Client: The target is a CBS domain-containing protein from Nocardia: MTTAMLPPPPIHHPLEIPQHAVGVIHRVRDAVRALPAPTLPRDMLAATTVGDLAFTHVIDARTLAVVARKDRHIQPIAAMITEHLLGVTATVVGSAIMVTLR

The starting nanobody is: QVQLVESGGALVQPGGSLRLSCAASGFTLGFYYYRWYRQAPGKEREWVAGIDSEESSPSYEDSVKGRFTISRDDARNTVYLQMNSLKPEDTAVYYCAKDVISRSGSFERYWGQGTQVTVSS

Predicted starting complex, target first:
């Protein structure tokens, strides 16, 4: 004897946006901030992560701006992102690294 | 239209002090940051110091840390660079820059025209 149970009807909500679409860029921001700080000659022993060396701003659901505090860290941070995070591109524009989902 | 005007550059003796000002006008939308750069004769422009609009402590190039202080006065739309213990190696044209990242993700940088600092006996 098998009883088929129908799920309850879904609650009607206007314009639901899947949480995974919104949350991906925030997870990327957190992952970028947690990356190991690139090691440069003569750097002081103060920074341990990219988050120590850069500001991050979520621009939209697919785009994160990473702004290095010091210019000499721009290219090393962009390289760190490119080497360690799959599924994004990192493009340097002035003092910012624009990180976009592929 | 964003405009930046630097002032305060002068000839000073080694060990002396100067305060540079950068007066900003015009509207910007988005995230923005102020930075000081300098360019010595025959050299590339190099970053000196930066301060953001909202969140963090000032940052400095290692060669000026402890001698230079960047600050801002939001009421006057002005950014300052206090330079102490000046050395001949600090001789340069000093430029203020405003970096803007729009909500659409575009980047723009606005430059001042520069102010000359000369450190010489």
């Amino acid at each position: 004897m098998t009883t088929a149970m129908l799920p309850p009807p879904p609650i009607h909500h206007p314009l639901e946006i899947p949480q995974h679409a919104v949350g991906v860029i925030h997870r990327v921001r957190d992952a970028v901030r947690a990356l190991p700080a690139p090691t440069l000659p003569r750097d002081m022993l103060a920074a341990t992560t990219v988050g120590d060396l850069a500001f991050t701003h979520v621009i939209d659901a697919r785009t994160l701006a990473v702004v290095a505090r010091k210019d000499r860290h721009i290219q090393p941070i962009a390289a760190m992102i490119t080497e360690h995070l799959l599924g994004v591109t990192a493009t340097v524009v002035g003092s910012a690294i624009m990180v976009t989902l592929r | 239209q964003v405009q930046l005007v630097e002032s305060g550059g002068a000839l000073v003796q080694p060990g002396g002090s100067l305060r540079l000002s950068c007066a900003a006008s015009g509207f910007t939308l988005g995230f923005y940051y102020y930075r000081w750069y300098r360019q010595a004769p025959g050299k590339e422009r190099e970053w000196v110091a930066g301060i953001d609009s909202e969140e963090s402590s000032p940052s400095y190039e290692d060669s000026v840390k402890g001698r230079f202080t960047i600050s801002r006065d939001d009421a006057r739309n002005t950014v300052y660079l206090q330079m102490n213990s000046l050395k001949p190696e600090d001789t340069a044209v000093y430029y203020c820059a405003k970096d803007v990242i729009s909500r659409s993700g575009s980047f723009e940088r606005y430059w001042g025209q520069g102010t000359q600092v000369t450190v010489s006996s």

Consultant: All structures and binding effects here are computed, and would need experiments to confirm them.

Client: Numbering sequentially along each chain, the binder's R35 in CDR1 hydrogen-bonds to the backbone of target A68. Does R35→E sacrifice binding strength?

Consultant: Yes, predicted strength falls sharply, and the variant has no reliable pose. Glutamate cannot donate that hydrogen bond, and its charge may be repelled by target D71 nearby.

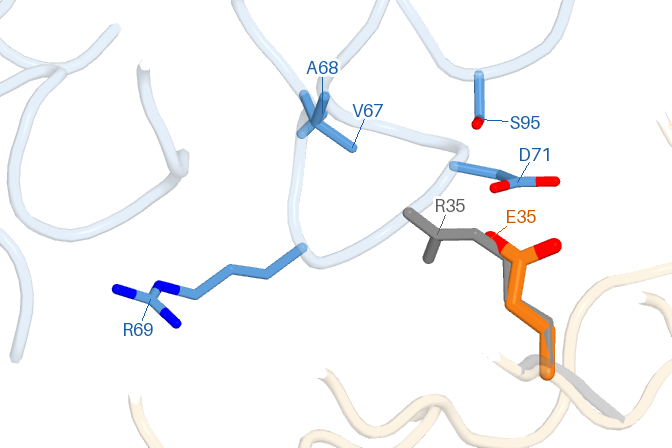
R35→E near target A68 and D71, with the old side chain gray, the new one orange and target residues blue. Only one of the repeated predictions is pictured each time, with dashes for its possible hydrogen bonds; some don't hold up in repeat predictions, and the text doesn't count them.

Client: F31 in CDR1 rests against target H57. How would F31→Y change the interaction?

Consultant: It would be expected to weaken it. No clear binding arrangement emerges; the added hydroxyl may be costly to bury without a partner.

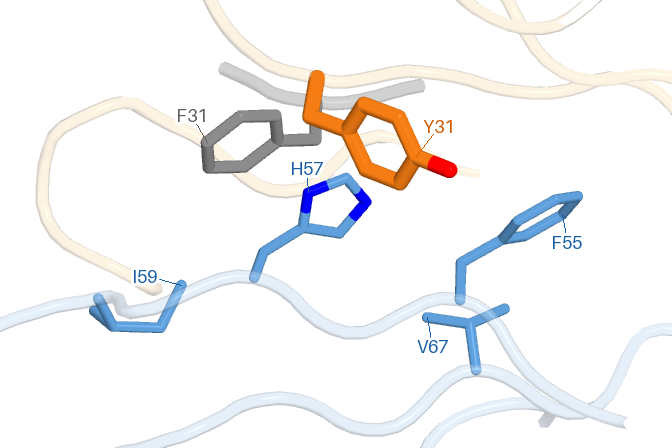
F31→Y beside target F55, H57 and I59.

Client: S104 in CDR3 has no lasting contact with the target. Does S104→P make the nanobody bind better?

Consultant: Yes, predicted binding goes up, and this becomes the baseline. P104 packs against target I59 and T63, and the pose shifts. Binder F107 reaches target A96, and binder R109 forms a salt bridge with target D71. Meanwhile, binder D62 loses its bridges to target K70 and R72, and binder D99 its hydrogen bond to target S95. Proline plausibly adds nonpolar surface while stiffening the loop.

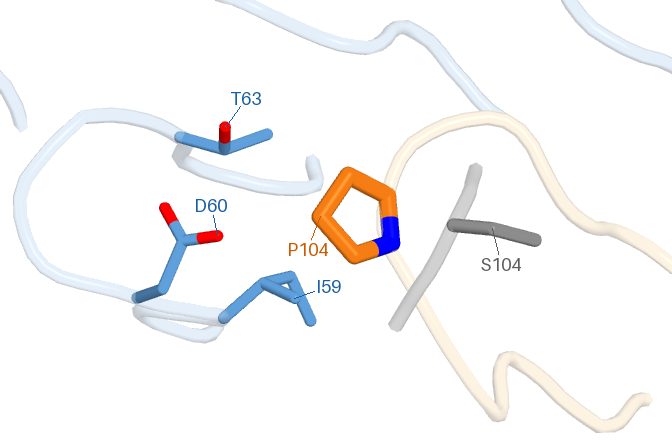
S104→P beside target I59, D60 and T63.

Client: Its neighbor R103 only grazes target I59. Does R103→G cost any strength?

Consultant: No, modelled strength is about the same, and the baseline keeps R103. Glycine brushes target I59 and M98, and binder D62 regains its bridge to target K70. The arginine seems to contribute little.

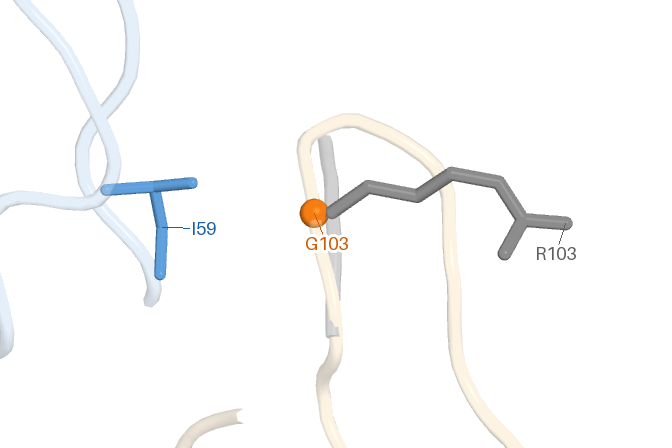
R103→G near target I59.

Client: R109 in CDR3 pairs with target D71 and hydrogen-bonds to target S95. What would R109→S do to the interaction?

Consultant: It would greatly weaken it in the prediction, leaving no dependable pose. Serine is uncharged and probably too short to reach either partner.

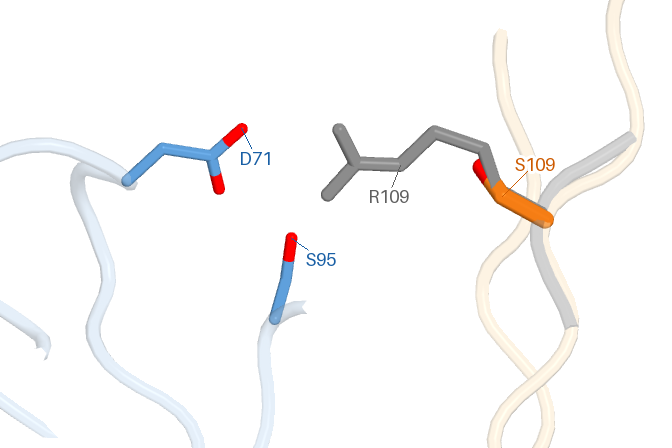
R109→S near target D71 and S95.

Client: In this baseline, binder R35 bridges to target D71 as well as bonding to the backbone of target A68. Does R35→N improve binding?

Consultant: No, it is predicted to bind worse, and its placement is uncertain. Asparagine can donate hydrogen bonds, but arginine's reach and charge likely matter too.

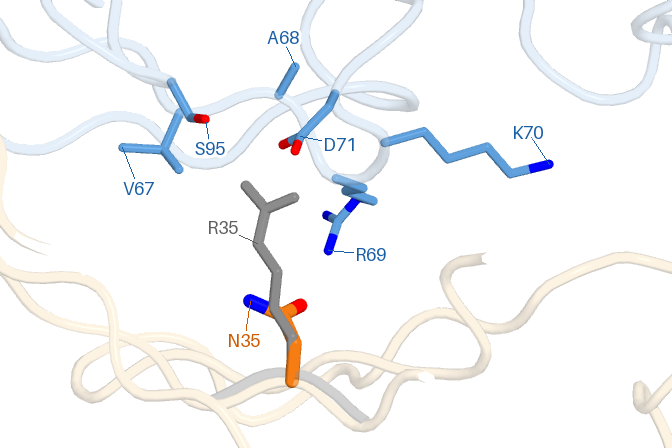
R35→N near target A68, R69 and D71.

Client: Does R35→F, replacing that same partner of target A68 and D71, sacrifice strength?

Consultant: Yes, the computed loss is large, with no settled pose. The ring supplies bulk but can make neither polar link, which probably explains the drop.

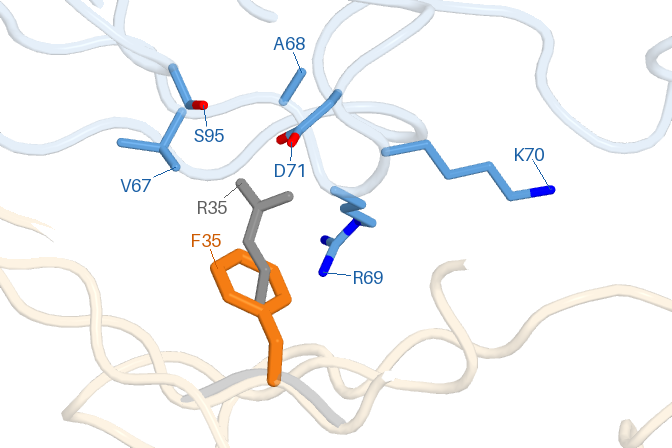
R35→F near target V67, A68 and D71.

Client: Y33 in CDR1 lies against target F55 and V67. How would Y33→R change the interaction?

Consultant: It would be expected to weaken it severely. No convincing complex emerges, perhaps because a charged group is poorly accommodated on this hydrophobic patch.

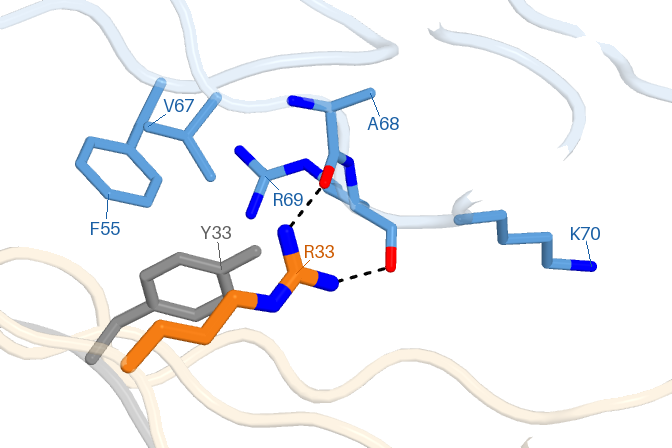
Y33→R beside target F55 and V67.

Client: I51 in CDR2 makes only glancing contact with target F55. Does I51→M help binding?

Consultant: No, predicted binding is worse. M51 holds no steady contact, although binder E55 gains packing against target F55 and a salt bridge to target R69, and binder D62 bridges to target K70. These contacts don't explain the decline.

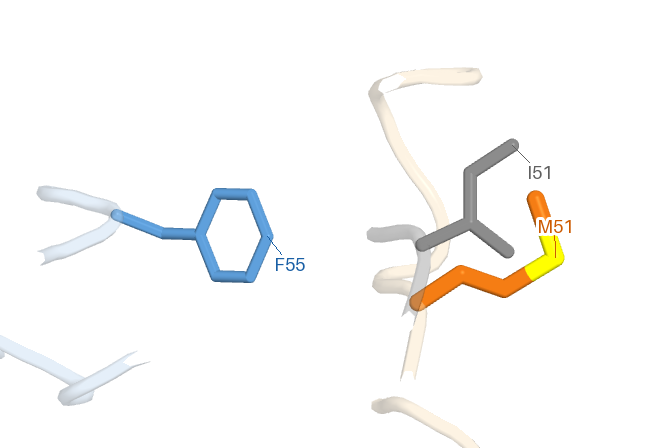
I51→M near target F55.

Client: Back at binder R109, the partner of target D71 and S95, does R109→L give up strength?

Consultant: Yes, a great deal by the prediction, and the binder cannot be placed reliably. Leucine presumably leaves those polar groups with nothing to pair with.

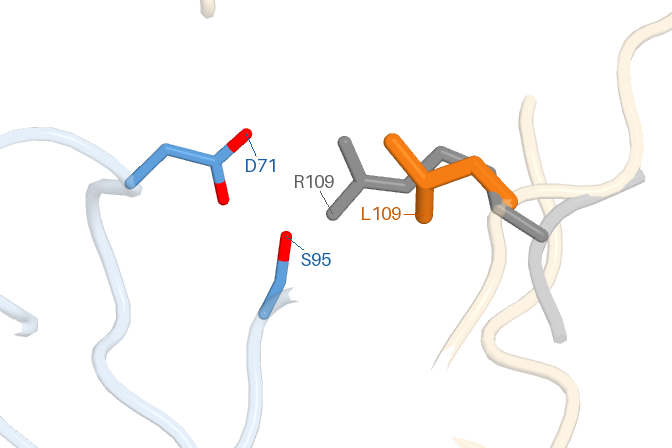
R109→L near target D71 and S95.

Client: F107 in CDR3 covers target V93, G94, S95 and A96. How would F107→N affect the interaction?

Consultant: It would weaken it, as modelled. N107 still packs against target V93 and hydrogen-bonds to its backbone and to target S95, which also regains its bond with binder D99. The new hydrogen bonds apparently don't repay the loss of the ring's broad packing, perhaps because these groups already bond well to water.

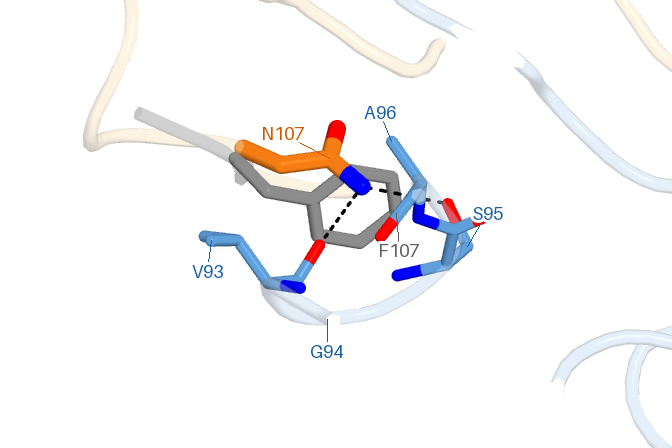
F107→N beside target V93, G94, S95 and A96.

Client: Does R109→Y give better binding than the arginine that holds target D71 and S95?

Consultant: No, computed binding is far worse, without a trustworthy pose. Tyrosine is long and can hydrogen-bond, but like serine and leucine it is neutral, which points to the salt bridge as the missing piece.

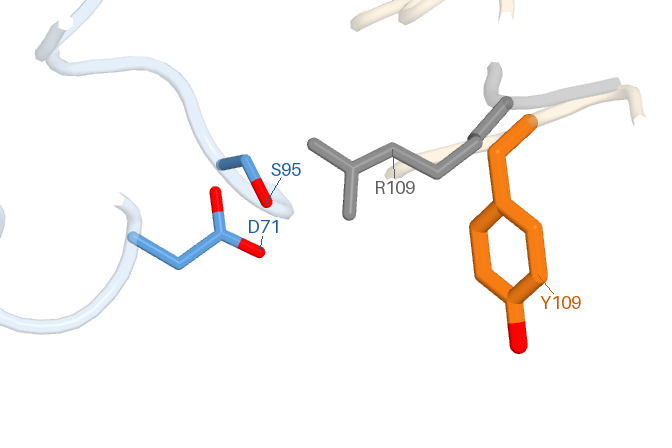
R109→Y near target D71 and S95.

Client: Does R35→H sacrifice strength where the binder meets target D71 and the A68 backbone?

Consultant: Yes, predicted strength drops. H35 makes no stable contact and the pose moves. Binder E44 gains a bridge to target R72 and binder I101 meets target I59, but packing is lost between binder W47 and target K70, and between binder S59 and target R69. Histidine, shorter and mostly neutral, probably cannot anchor this spot.

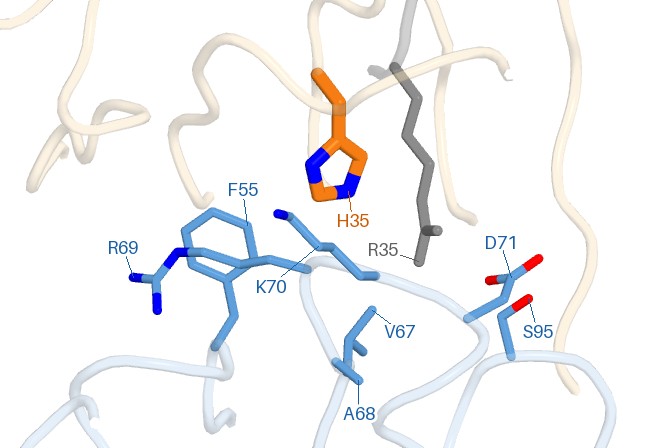
R35→H near target A68, R69, K70 and D71.

Client: S106 in CDR3 lightly brushes target V93 and M98. How would S106→D change the interaction?

Consultant: It would weaken it greatly, according to the prediction, and no pose stands out. Such light contacts explain little, though a charge near nonpolar residues could be costly, or could distort the loop.

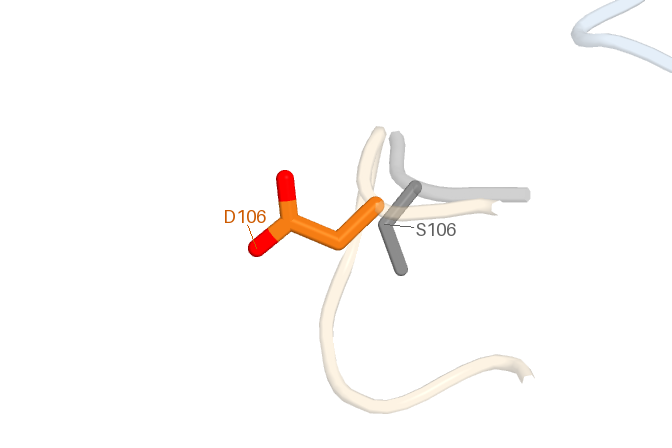
S106→D, with no target residue close enough to be drawn.

Client: Returning to binder Y33, against target F55 and V67, does Y33→I make the nanobody bind better?

Consultant: Yes, predicted binding rises greatly, and this mutation joins S104→P in the baseline. I33 touches the same two residues, while binder I101 takes over from binder F31 against target I59. A compact, wholly nonpolar side chain may fit the patch more snugly than tyrosine.

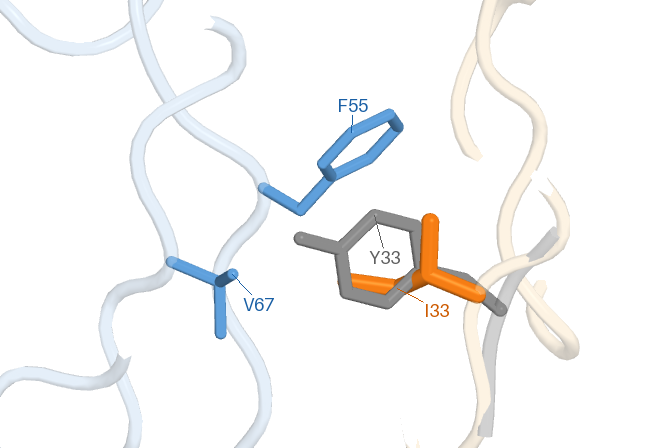
Y33→I beside target F55 and V67.

Client: The binder's E55 in CDR2 has no persistent target contact. Does E55→D sacrifice strength?

Consultant: No, computed strength is essentially preserved, and the baseline retains E55. Aspartate finds no steady partner either, so shortening the side chain likely matters little.

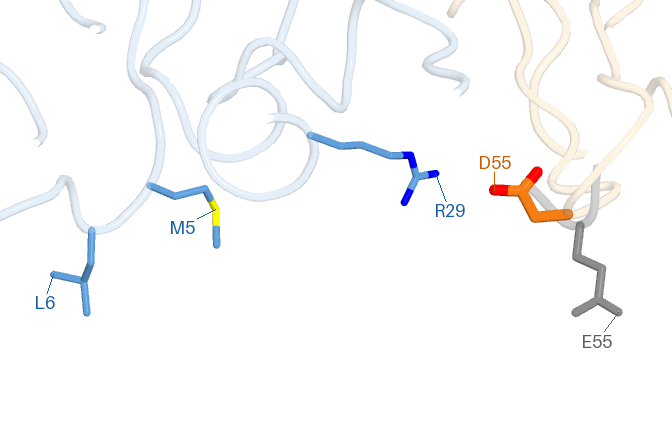
E55→D with target M5, L6 and R29.

Client: D52 in CDR2 sits against target F55. How would D52→L alter the interaction?

Consultant: It would be expected to weaken it sharply. Leucine still packs against target F55, but binder E54 loses its hydrogen bond to target H57. Aspartate may help hold CDR2 in shape, a role that extra hydrophobic surface cannot fill.

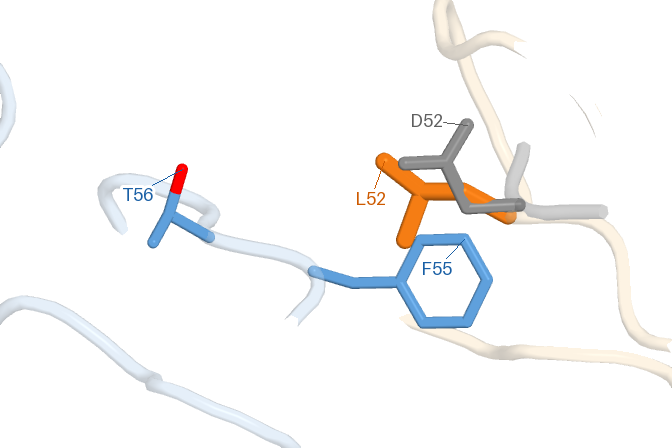
D52→L beside target F55 and T56.

Client: Binder R35 now hydrogen-bonds to the backbone of target A68 and R69. Does R35→L improve binding?

Consultant: No, it is predicted to bind far worse. Leucine merely skims target F55, though binder R109 gains a hydrogen bond to target S95. Losing arginine's long reach to the backbone is the likely cause.

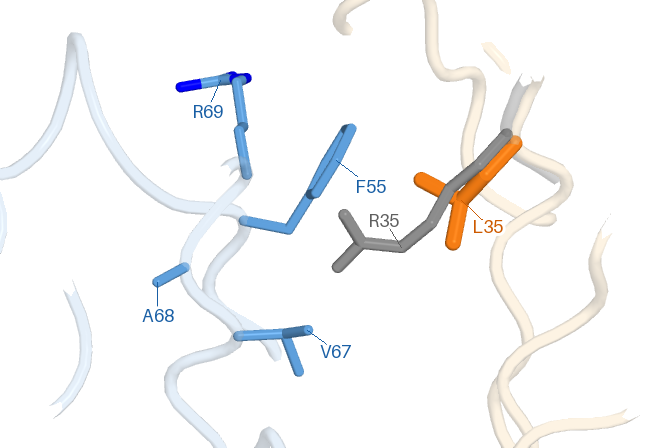
R35→L near target F55, A68 and R69.

Client: Which design comes out best overall?

Consultant: The one carrying Y33→I/S104→P, which has a confidently modelled interface and is predicted to bind far better than the start: QVQLVESGGALVQPGGSLRLSCAASGFTLGFYIYRWYRQAPGKEREWVAGIDSEESSPSYEDSVKGRFTISRDDARNTVYLQMNSLKPEDTAVYYCAKDVISRPGSFERYWGQGTQVTVSS

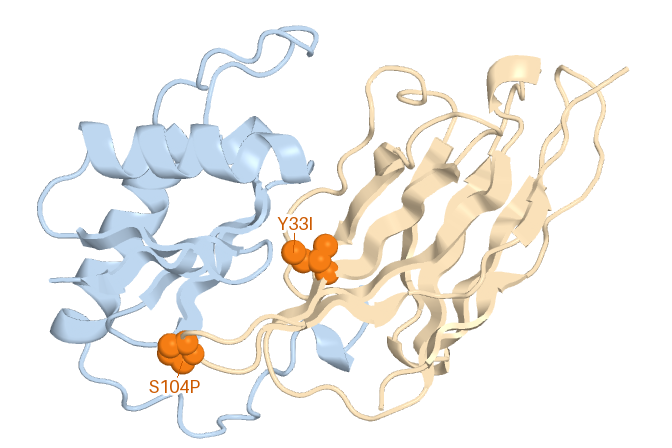
The final complex, target pale blue and binder pale orange, with the Y33→I/S104→P side chains as orange spheres.

Client: What does this target want from a binder?

Consultant: The predictions favor two arginines: binder R35 for the backbone of target A68 and R69, and binder R109 for target D71. Around them they favor fitted nonpolar packing, with isoleucine at binder position 33 against target F55 and V67, proline at 104 against target I59 and T63, phenylalanine at 107 across target V93 to A96, and phenylalanine at 31 against target H57. Binder D52 is worth keeping beside target F55. Binder W47, E54, S59, E61 and I101 also make contacts, but no variant tests them.

The predictions argue against replacing either arginine, adding charge at binder positions 33 or 106, trading the ring at 107 for a small polar group, or placing tyrosine at 31, methionine at 51 or leucine at 52. Binder positions 55 and 103 look more tolerant, on the evidence of one mutation each.